CyaY is a bacterial protein involved in the assembly of iron-sulfur clusters, and it is our target. The site we are looking at lies across a set of beta strands and their neighboring loops, where hydrophobic side chains sit among polar and charged ones.

Here is the target sequence: MDQHEFMQLADQCLARAAAWLEQLDPDEVDYLTGDGVLTMEFGDGSRFVLSRQSATSQIWLAASAAGLHYTYDAASRQWLDDKHGDQLFSRLNKLVADKLGHPVAQ

And here is our starting design, an 80-residue minibinder: GEEEELEELEKILLEKLKRYLEEMGVSEEIQQEFINLFQKLVRLYRHGSPNFNFAKMRQVFEIVEIFVKDYAESQAEEEQ

Predicted structure:
Amino acid sequence: MDQHEFMQLADQCLARAAAWLEQLDPDEVDYLTGDGVLTMEFGDGSRFVLSRQSATSQIWLAASAAGLHYTYDAASRQWLDDKHGDQLFSRLNKLVADKLGHPVAQ
Amino acid sequence: GEEEELEELEKILLEKLKRYLEEMGVSEEIQQEFINLFQKLVRLYRHGSPNFNFAKMRQVFEIVEIFVKDYAESQAEEEQ
């Protein structure tokens, strides 16, 4: 994948995450985005971070002391975790729901 | 004042990050990516959060440390 295509897909991914977070209660989770980074802040003061990483052509997620790497899979049109093949938005939805203590819409 | 103290802490944490990256064996090119990430996060929070403070800046540093550790572990596994 060339870097122009990576940057477009990664920024679309971050924009999708932002649009999803915007639908949630800002008193439970607030977010900031810019320069290929999206941050989440929760009521307990903890934070998750999504960052595009052009050097590796990946999106990185830092959540609850764990770092996760996602690579775009053109066949499925999804960002998949290097180690387990999990989908980024499925994992992010679960992580946020666990942090909030209740299910959240996808 | 407090703005100057936050700037001083940022400089201290940047130097600590550079040392950590060197200790972890990260190439100079990739080191610059992590340095840029830390600075982007600090700017994003300072612009978007008027209550940004020393504790939150230290949290940003810890987040970047998670990324560095995970990256370095991935490189070690790939080389095997």

The binder meets the site with its second and third helices. All the structures and binding effects we will discuss are computed, and none has been tested by experiment. We build each candidate from the best design so far, which we call the template, and compare it with that template.

## Candidate 1: A55G

We begin with A55G in helix 3, and predicted affinity stays about the same. Neither alanine nor glycine makes lasting contact with the target. Glycine generally destabilizes helices, but no clear cost shows here. The starting design remains our template.

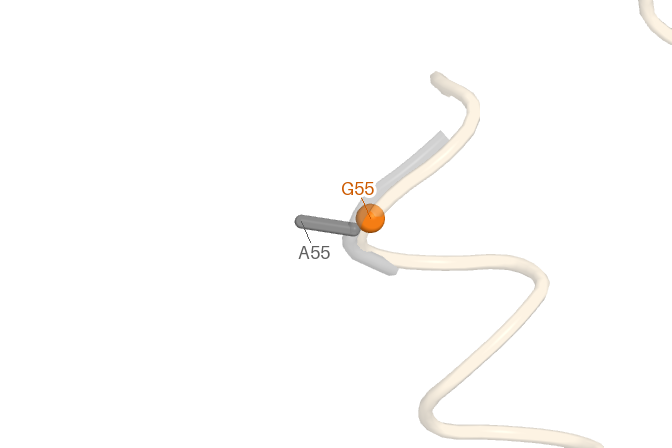
The A55G replacement, with the old residue gray and the new one orange; target residues are blue in close-ups, but none is near enough to draw here. Throughout, dashed lines are the polar contacts of just the one model drawn; a bond that most other predictions lack is treated as absent in the text.

## Candidate 2: F67W

With F67W, also in helix 3, the design is predicted to bind more weakly. The phenylalanine rests against the target's V49, W60, L61 and A62. Tryptophan keeps those partners and reaches S51, but the binder's I66 loses target A66, and its D70 loses both packing and a hydrogen bond with target H69. The larger ring may be displacing its neighbors, and we keep phenylalanine.

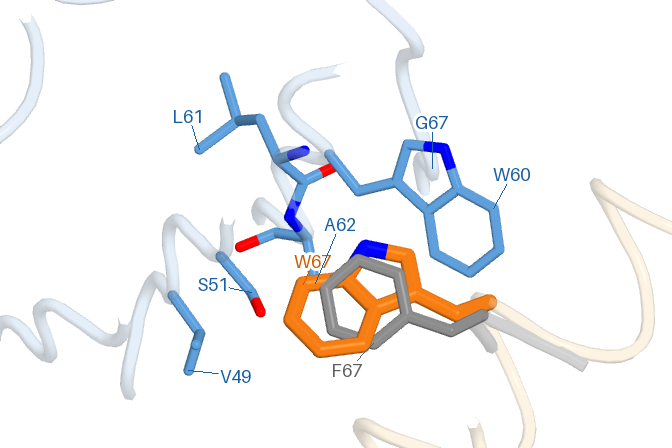
F67W beside target residues V49, S51, W60, L61 and A62.

## Candidate 3: L44Y

Now to helix 2, where L44Y makes predicted affinity much lower. Leucine lies against the target's L32 and T33. Tyrosine meets G34 and V37 instead, hydrogen bonding to the G34 backbone, while the binder's Y45 loses its hydrogen bond to target R47. The long aromatic side chain seems to fit poorly where leucine sits, so leucine stays.

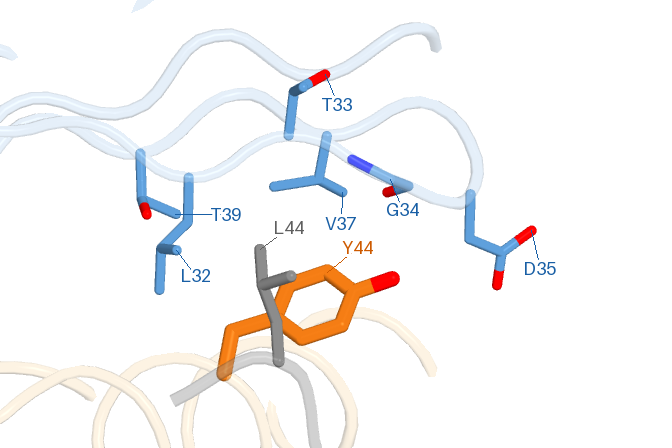
L44Y with the target's L32 through D35, V37 and T39.

## Candidate 4: L41M

One turn earlier, L41M is predicted to be harmless. Leucine contacts the target's V37 and V49, and methionine retains only V49. A different hydrophobic side chain of similar size is apparently tolerated beside these valines, but without a gain the template is unchanged.

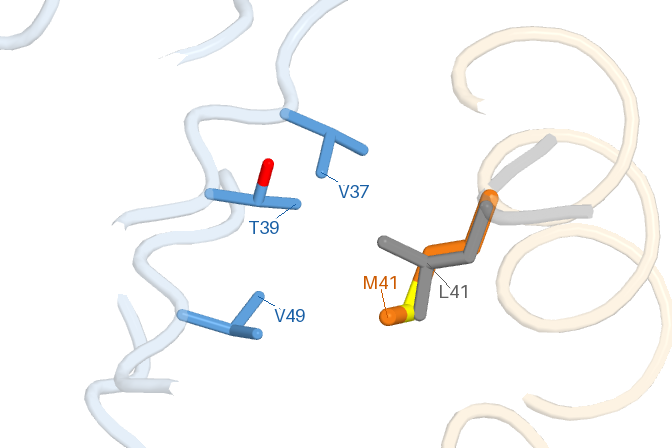
L41M near target V37, T39 and V49.

## Candidate 5: Y45R

When we make Y45R in helix 2, predicted affinity decreases. Tyrosine covers the target's L32, T39 and R47 and hydrogen bonds to the last two. Arginine gives up those bonds and the L32 contact, and brings a positive charge close to R47. Repulsion is a plausible cause, and we set this candidate aside.

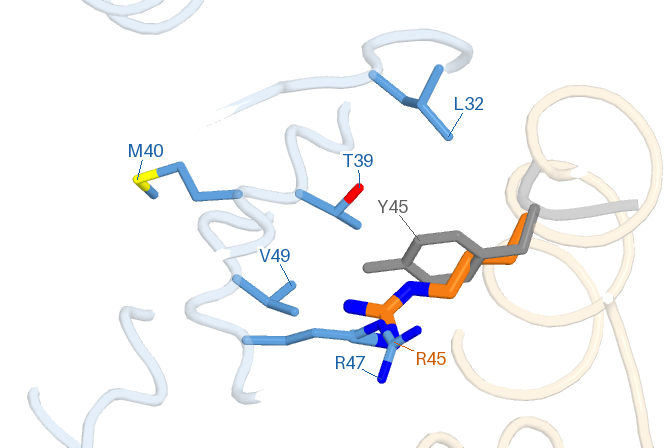
Y45R and surrounding target residues, including L32, T39 and R47.

## Candidate 6: F67L

Back in helix 3, F67L leaves predicted affinity essentially unchanged. Leucine holds on to the target's W60 and A62 but loses V49 and L61. Elsewhere, the binder's E29 and I30 gain contact with target A55, which might compensate. An aromatic ring appears optional here, although the template retains it.

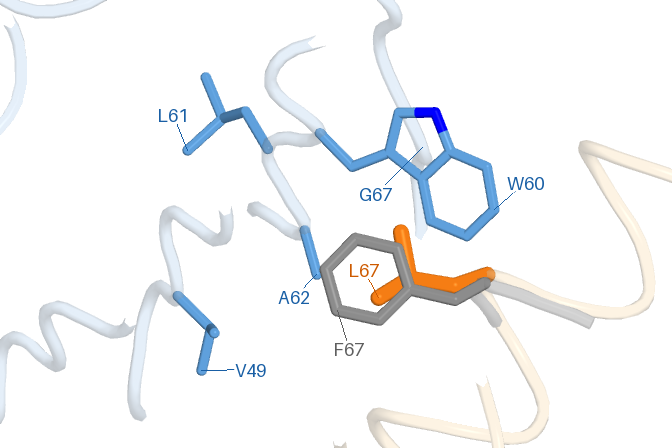
F67L facing the target's V49, W60, L61 and A62.

## Candidate 7: L41K and K56R

Next we pair L41K in helix 2 with K56R in helix 3, and the design is predicted to bind far more weakly. The binder cannot be placed reliably on the target, so we have no new contacts to read. Lysine would put a charge against the target's V37 and V49, and arginine would keep one near its R47. Burying the lysine is the likelier problem, but we cannot separate the two, and neither is kept.

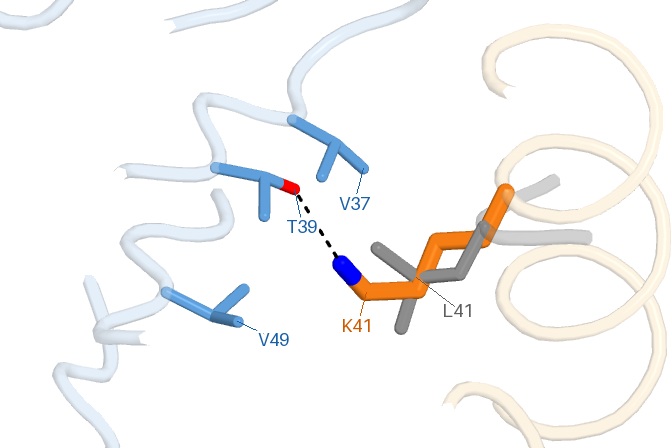
L41K shown with target V37, T39 and V49.

## Candidate 8: E33S

The replacement E33S in helix 2 is predicted to make little difference. Glutamate only grazes the target's Q53, S54 and A55, and serine just brushes Q53. There is probably little to lose from such light contact, and the template stands.

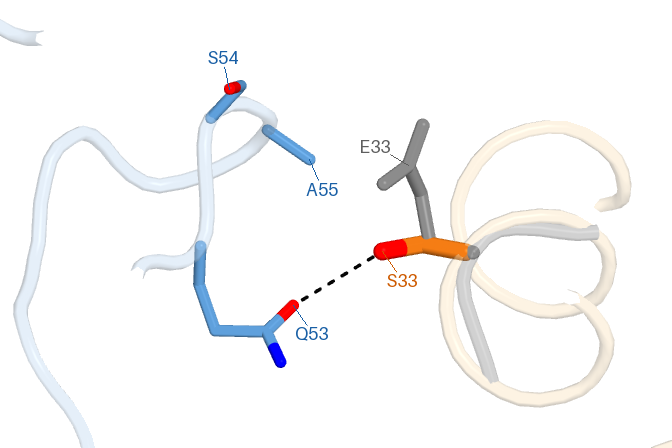
E33S alongside target Q53, S54 and A55.

## Candidate 9: I66S

In helix 3, I66S is predicted to be harmful. Isoleucine lies over the target's A65 and A66, whereas the small, polar serine finds no consistent partner. Contacts appear elsewhere, including a hydrogen bond from the binder's K40 to the backbone of target D35, but they seem not to repay the lost hydrophobic cover. We keep isoleucine.

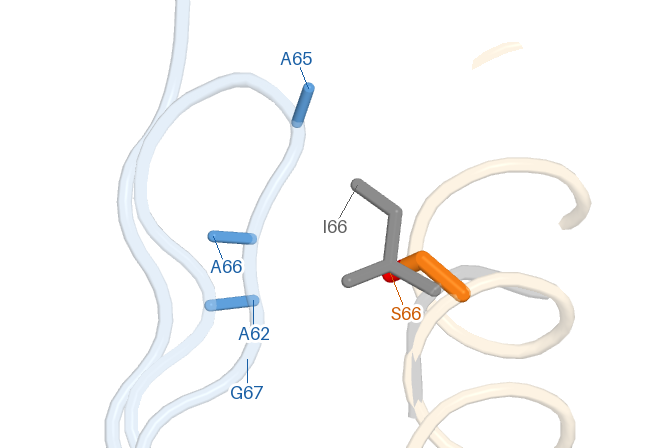
I66S with the target's A62, A65, A66 and G67.

## Candidate 10: E29V and V68I

Combining E29V in helix 2 with V68I in helix 3 gives about the same predicted affinity. Position 29 goes from no lasting contact to a light touch on target A55, and position 68 stays out of the interface. The added hydrophobic surface apparently has little to meet, and neither replacement goes forward.

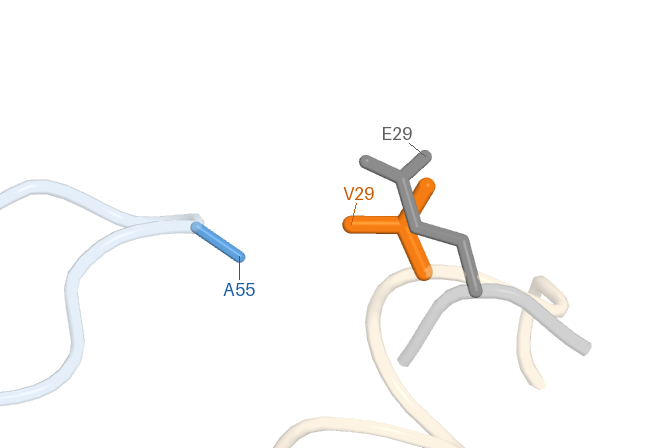
E29V next to target A55.

## Candidate 11: L37Q

For L37Q in helix 2, predicted affinity is lower. Leucine only skims the target's V37, S51 and Q53, while glutamine hydrogen bonds to S51 and Q53. Why might that not pay? Polar groups must give up water to form such bonds, and the binder's I66 also loses target A66. The contacts do not settle the matter, but leucine stays.

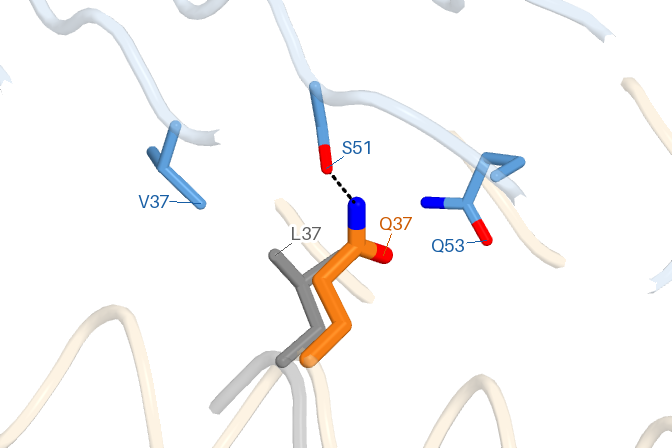
L37Q among target residues V37, S51 and Q53.

## Candidate 12: S49L and K56T

With S49L in a loop and K56T in helix 3, the design is predicted to bind more tightly. Serine has no regular partner, but leucine reaches the target's L32. Lysine sits against the like-charged target R47, which the neutral threonine hardly reaches. New hydrophobic contact and relief of repulsion could each contribute, and we cannot apportion the credit. Although the binder's Y45 loses its hydrogen bond to target T39, and its I63 loses target R47, this becomes our template.

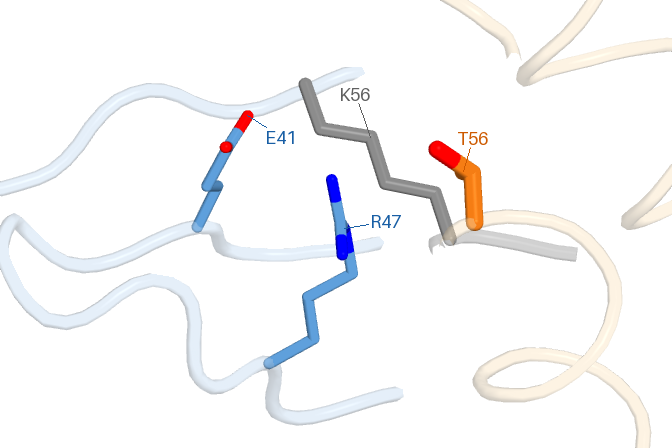
K56T near the target's E41 and R47.

## Candidate 13: L41I

Returning to helix 2, we make L41I, and predicted affinity increases. Leucine presses against the target's V37 and V49, while isoleucine makes only light contact with V37, T39 and V49. The position remains hydrophobic, but these contacts do not explain the gain. I41 joins L49 and T56 in the template.

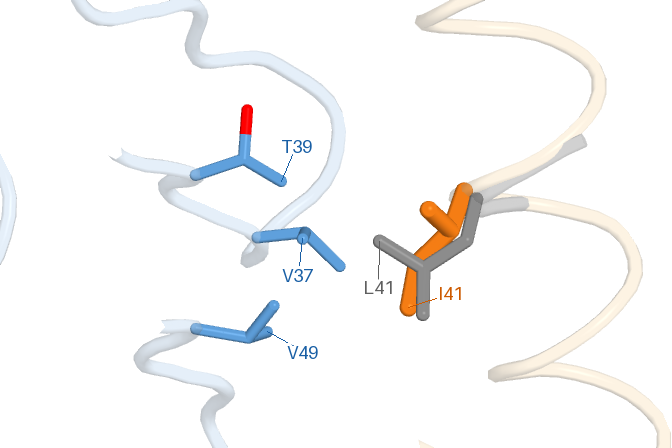
L41I opposite target V37, T39 and V49.

## Candidate 14: R19A

Over in helix 1, R19A is predicted to be harmless. Neither residue engages the target. A salt bridge between the binder's R43 and target D35 disappears at no evident cost, suggesting that it contributes little. The template keeps R19.

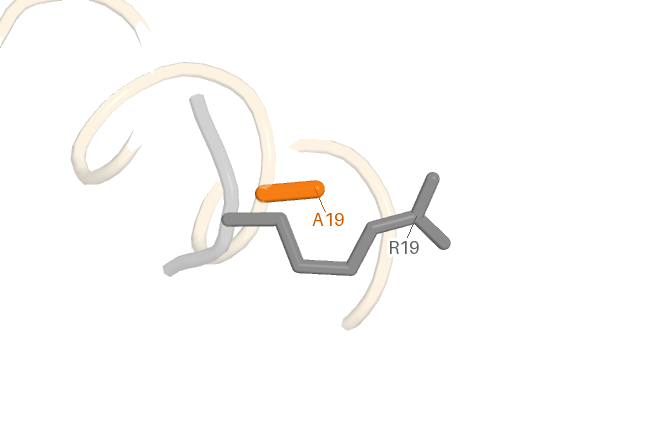
R19A, with no target residue close enough to draw.

## Candidate 15: Y45V

The helix 2 replacement Y45V is predicted to be helpful. In this template, tyrosine touches the target's L32, T39 and R47 but no longer hydrogen bonds to them. Valine touches only R47. Meanwhile, the binder's L44 gains target V37, and its K40 takes over from R43 in the salt bridge to target D35. A compact, uncharged residue may let the helix settle without the repulsion that arginine would bring. We carry V45 forward.

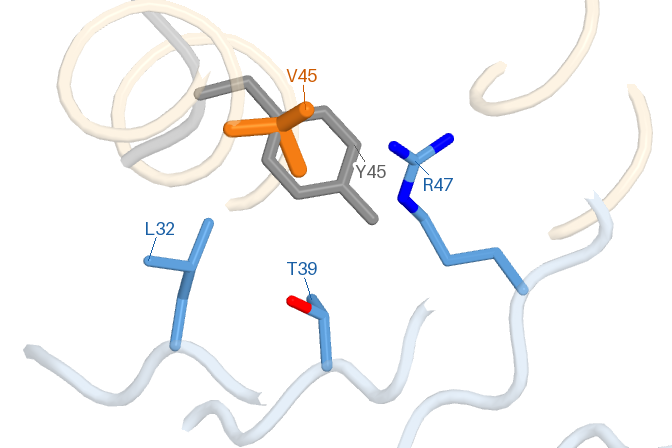
Y45V beside the target's L32, T39 and R47.

## Candidate 16: F67I and D70N

Making F67I and D70N together in helix 3 lowers predicted affinity. Isoleucine keeps the target's W60 and A62 but loses V49 and L61. Asparagine keeps target G67 but loses H69, hydrogen bond included, and the binder's K40 salt bridge also goes. Leucine at 67 shed the same partners harmlessly, so suspicion falls on D70N or on isoleucine's branched shape. Neither is tested alone, and we keep neither.

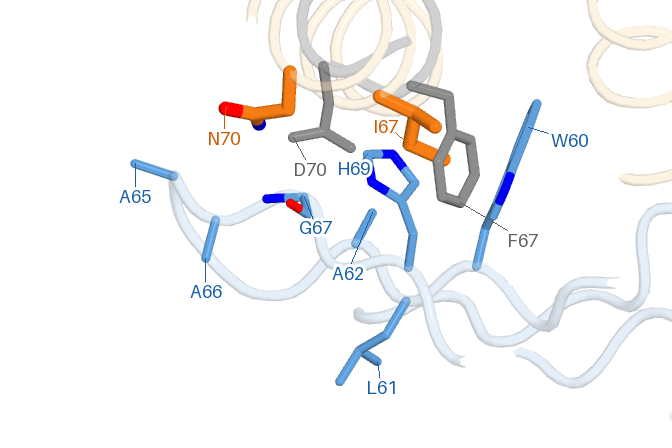
F67I and D70N with target residues including W60, A62, G67 and H69.

## Candidate 17: Y71S

With Y71S, farther along helix 3, the design is predicted to bind more weakly. Tyrosine leans on the target's W60, while serine scarcely reaches W60 or H69. The binder's K40 salt bridge and its V45 contact with target R47 are lost as well. The broad tryptophan ring probably favors a sizable partner, so tyrosine stays.

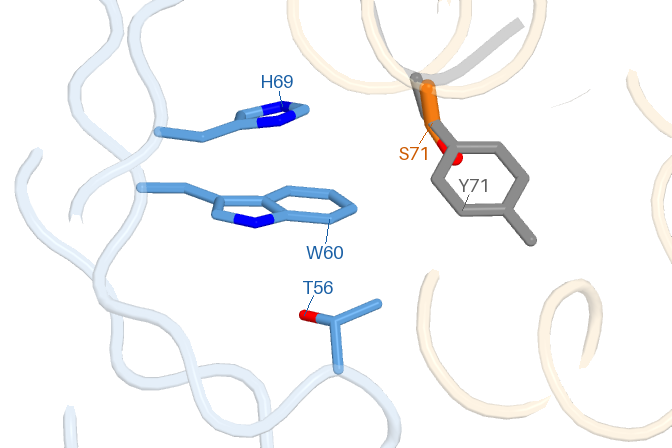
Y71S near target T56, W60 and H69.

## Candidate 18: F54L

After F54L in helix 3, predicted affinity is much as before. Neither side chain has a persistent contact with the target, which fits the lack of effect. We leave the template as it is.

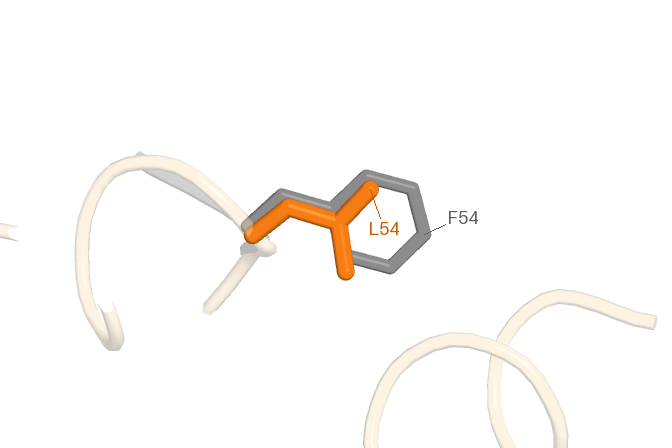
F54L, with no target residue within drawing distance.

## Candidate 19: F34V and L44S

When F34V and L44S enter helix 2 together, predicted affinity decreases sharply. Valine, like phenylalanine, contacts the target's W60. Serine, however, trades leucine's fit against target L32, T33 and V37 for a faint touch on L32. That loss is a plausible cause, given the result for L44Y, though F34V may share the blame. Neither replacement is adopted.

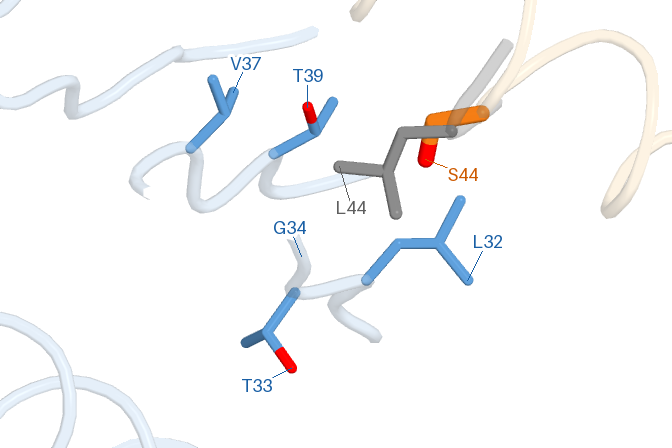
L44S with the target's L32, T33, G34, V37 and T39.

## The resulting design

Our best design carries L41I, Y45V, S49L and K56T. It is predicted to bind far more tightly than the starting design, and its interface is modeled with confidence.

Here is its sequence: GEEEELEELEKILLEKLKRYLEEMGVSEEIQQEFINLFQKIVRLVRHGLPNFNFATMRQVFEIVEIFVKDYAESQAEEEQ

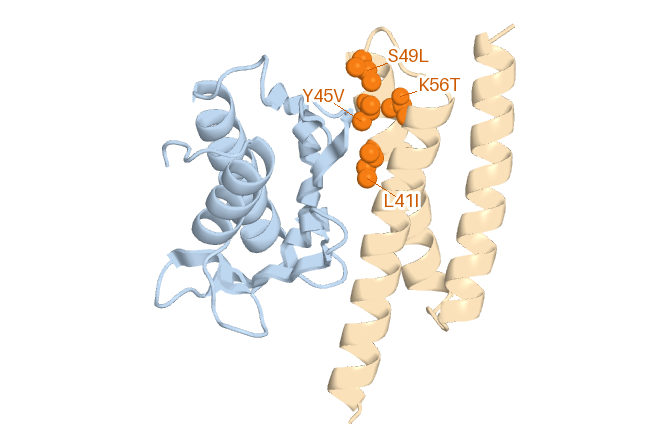
The whole final complex, with the target pale blue, the binder pale orange and the side chains from L41I, Y45V, S49L and K56T as orange spheres.

So what does CyaY want from a binder? On helix 2, the predictions favor leucine at 44 against the target's L32, T33 and V37, isoleucine at 41 beside target V37, and a compact valine at 45. They also favor leucine at 49 and a neutral threonine at 56, taken as a pair.

On helix 3, they favor hydrophobic cover: I66 over the target's alanines, phenylalanine or leucine at 67 against target W60 and A62, and Y71 on that same tryptophan, which the binder's F34 also touches. Around these, the binder's K40, Q59 and D70 make polar links to the target's D35, R47 and H69, respectively, though no candidate isolates their worth.

The predictions argue against positive charge near the target's R47 or its V37 and V49, against bulkier rings at binder positions 44 and 67, and against shrinking the hydrophobic contact residues to serine. And as L37Q and L44Y suggest, they favor keeping a well-suited hydrophobic side chain over trading it for a new hydrogen bond.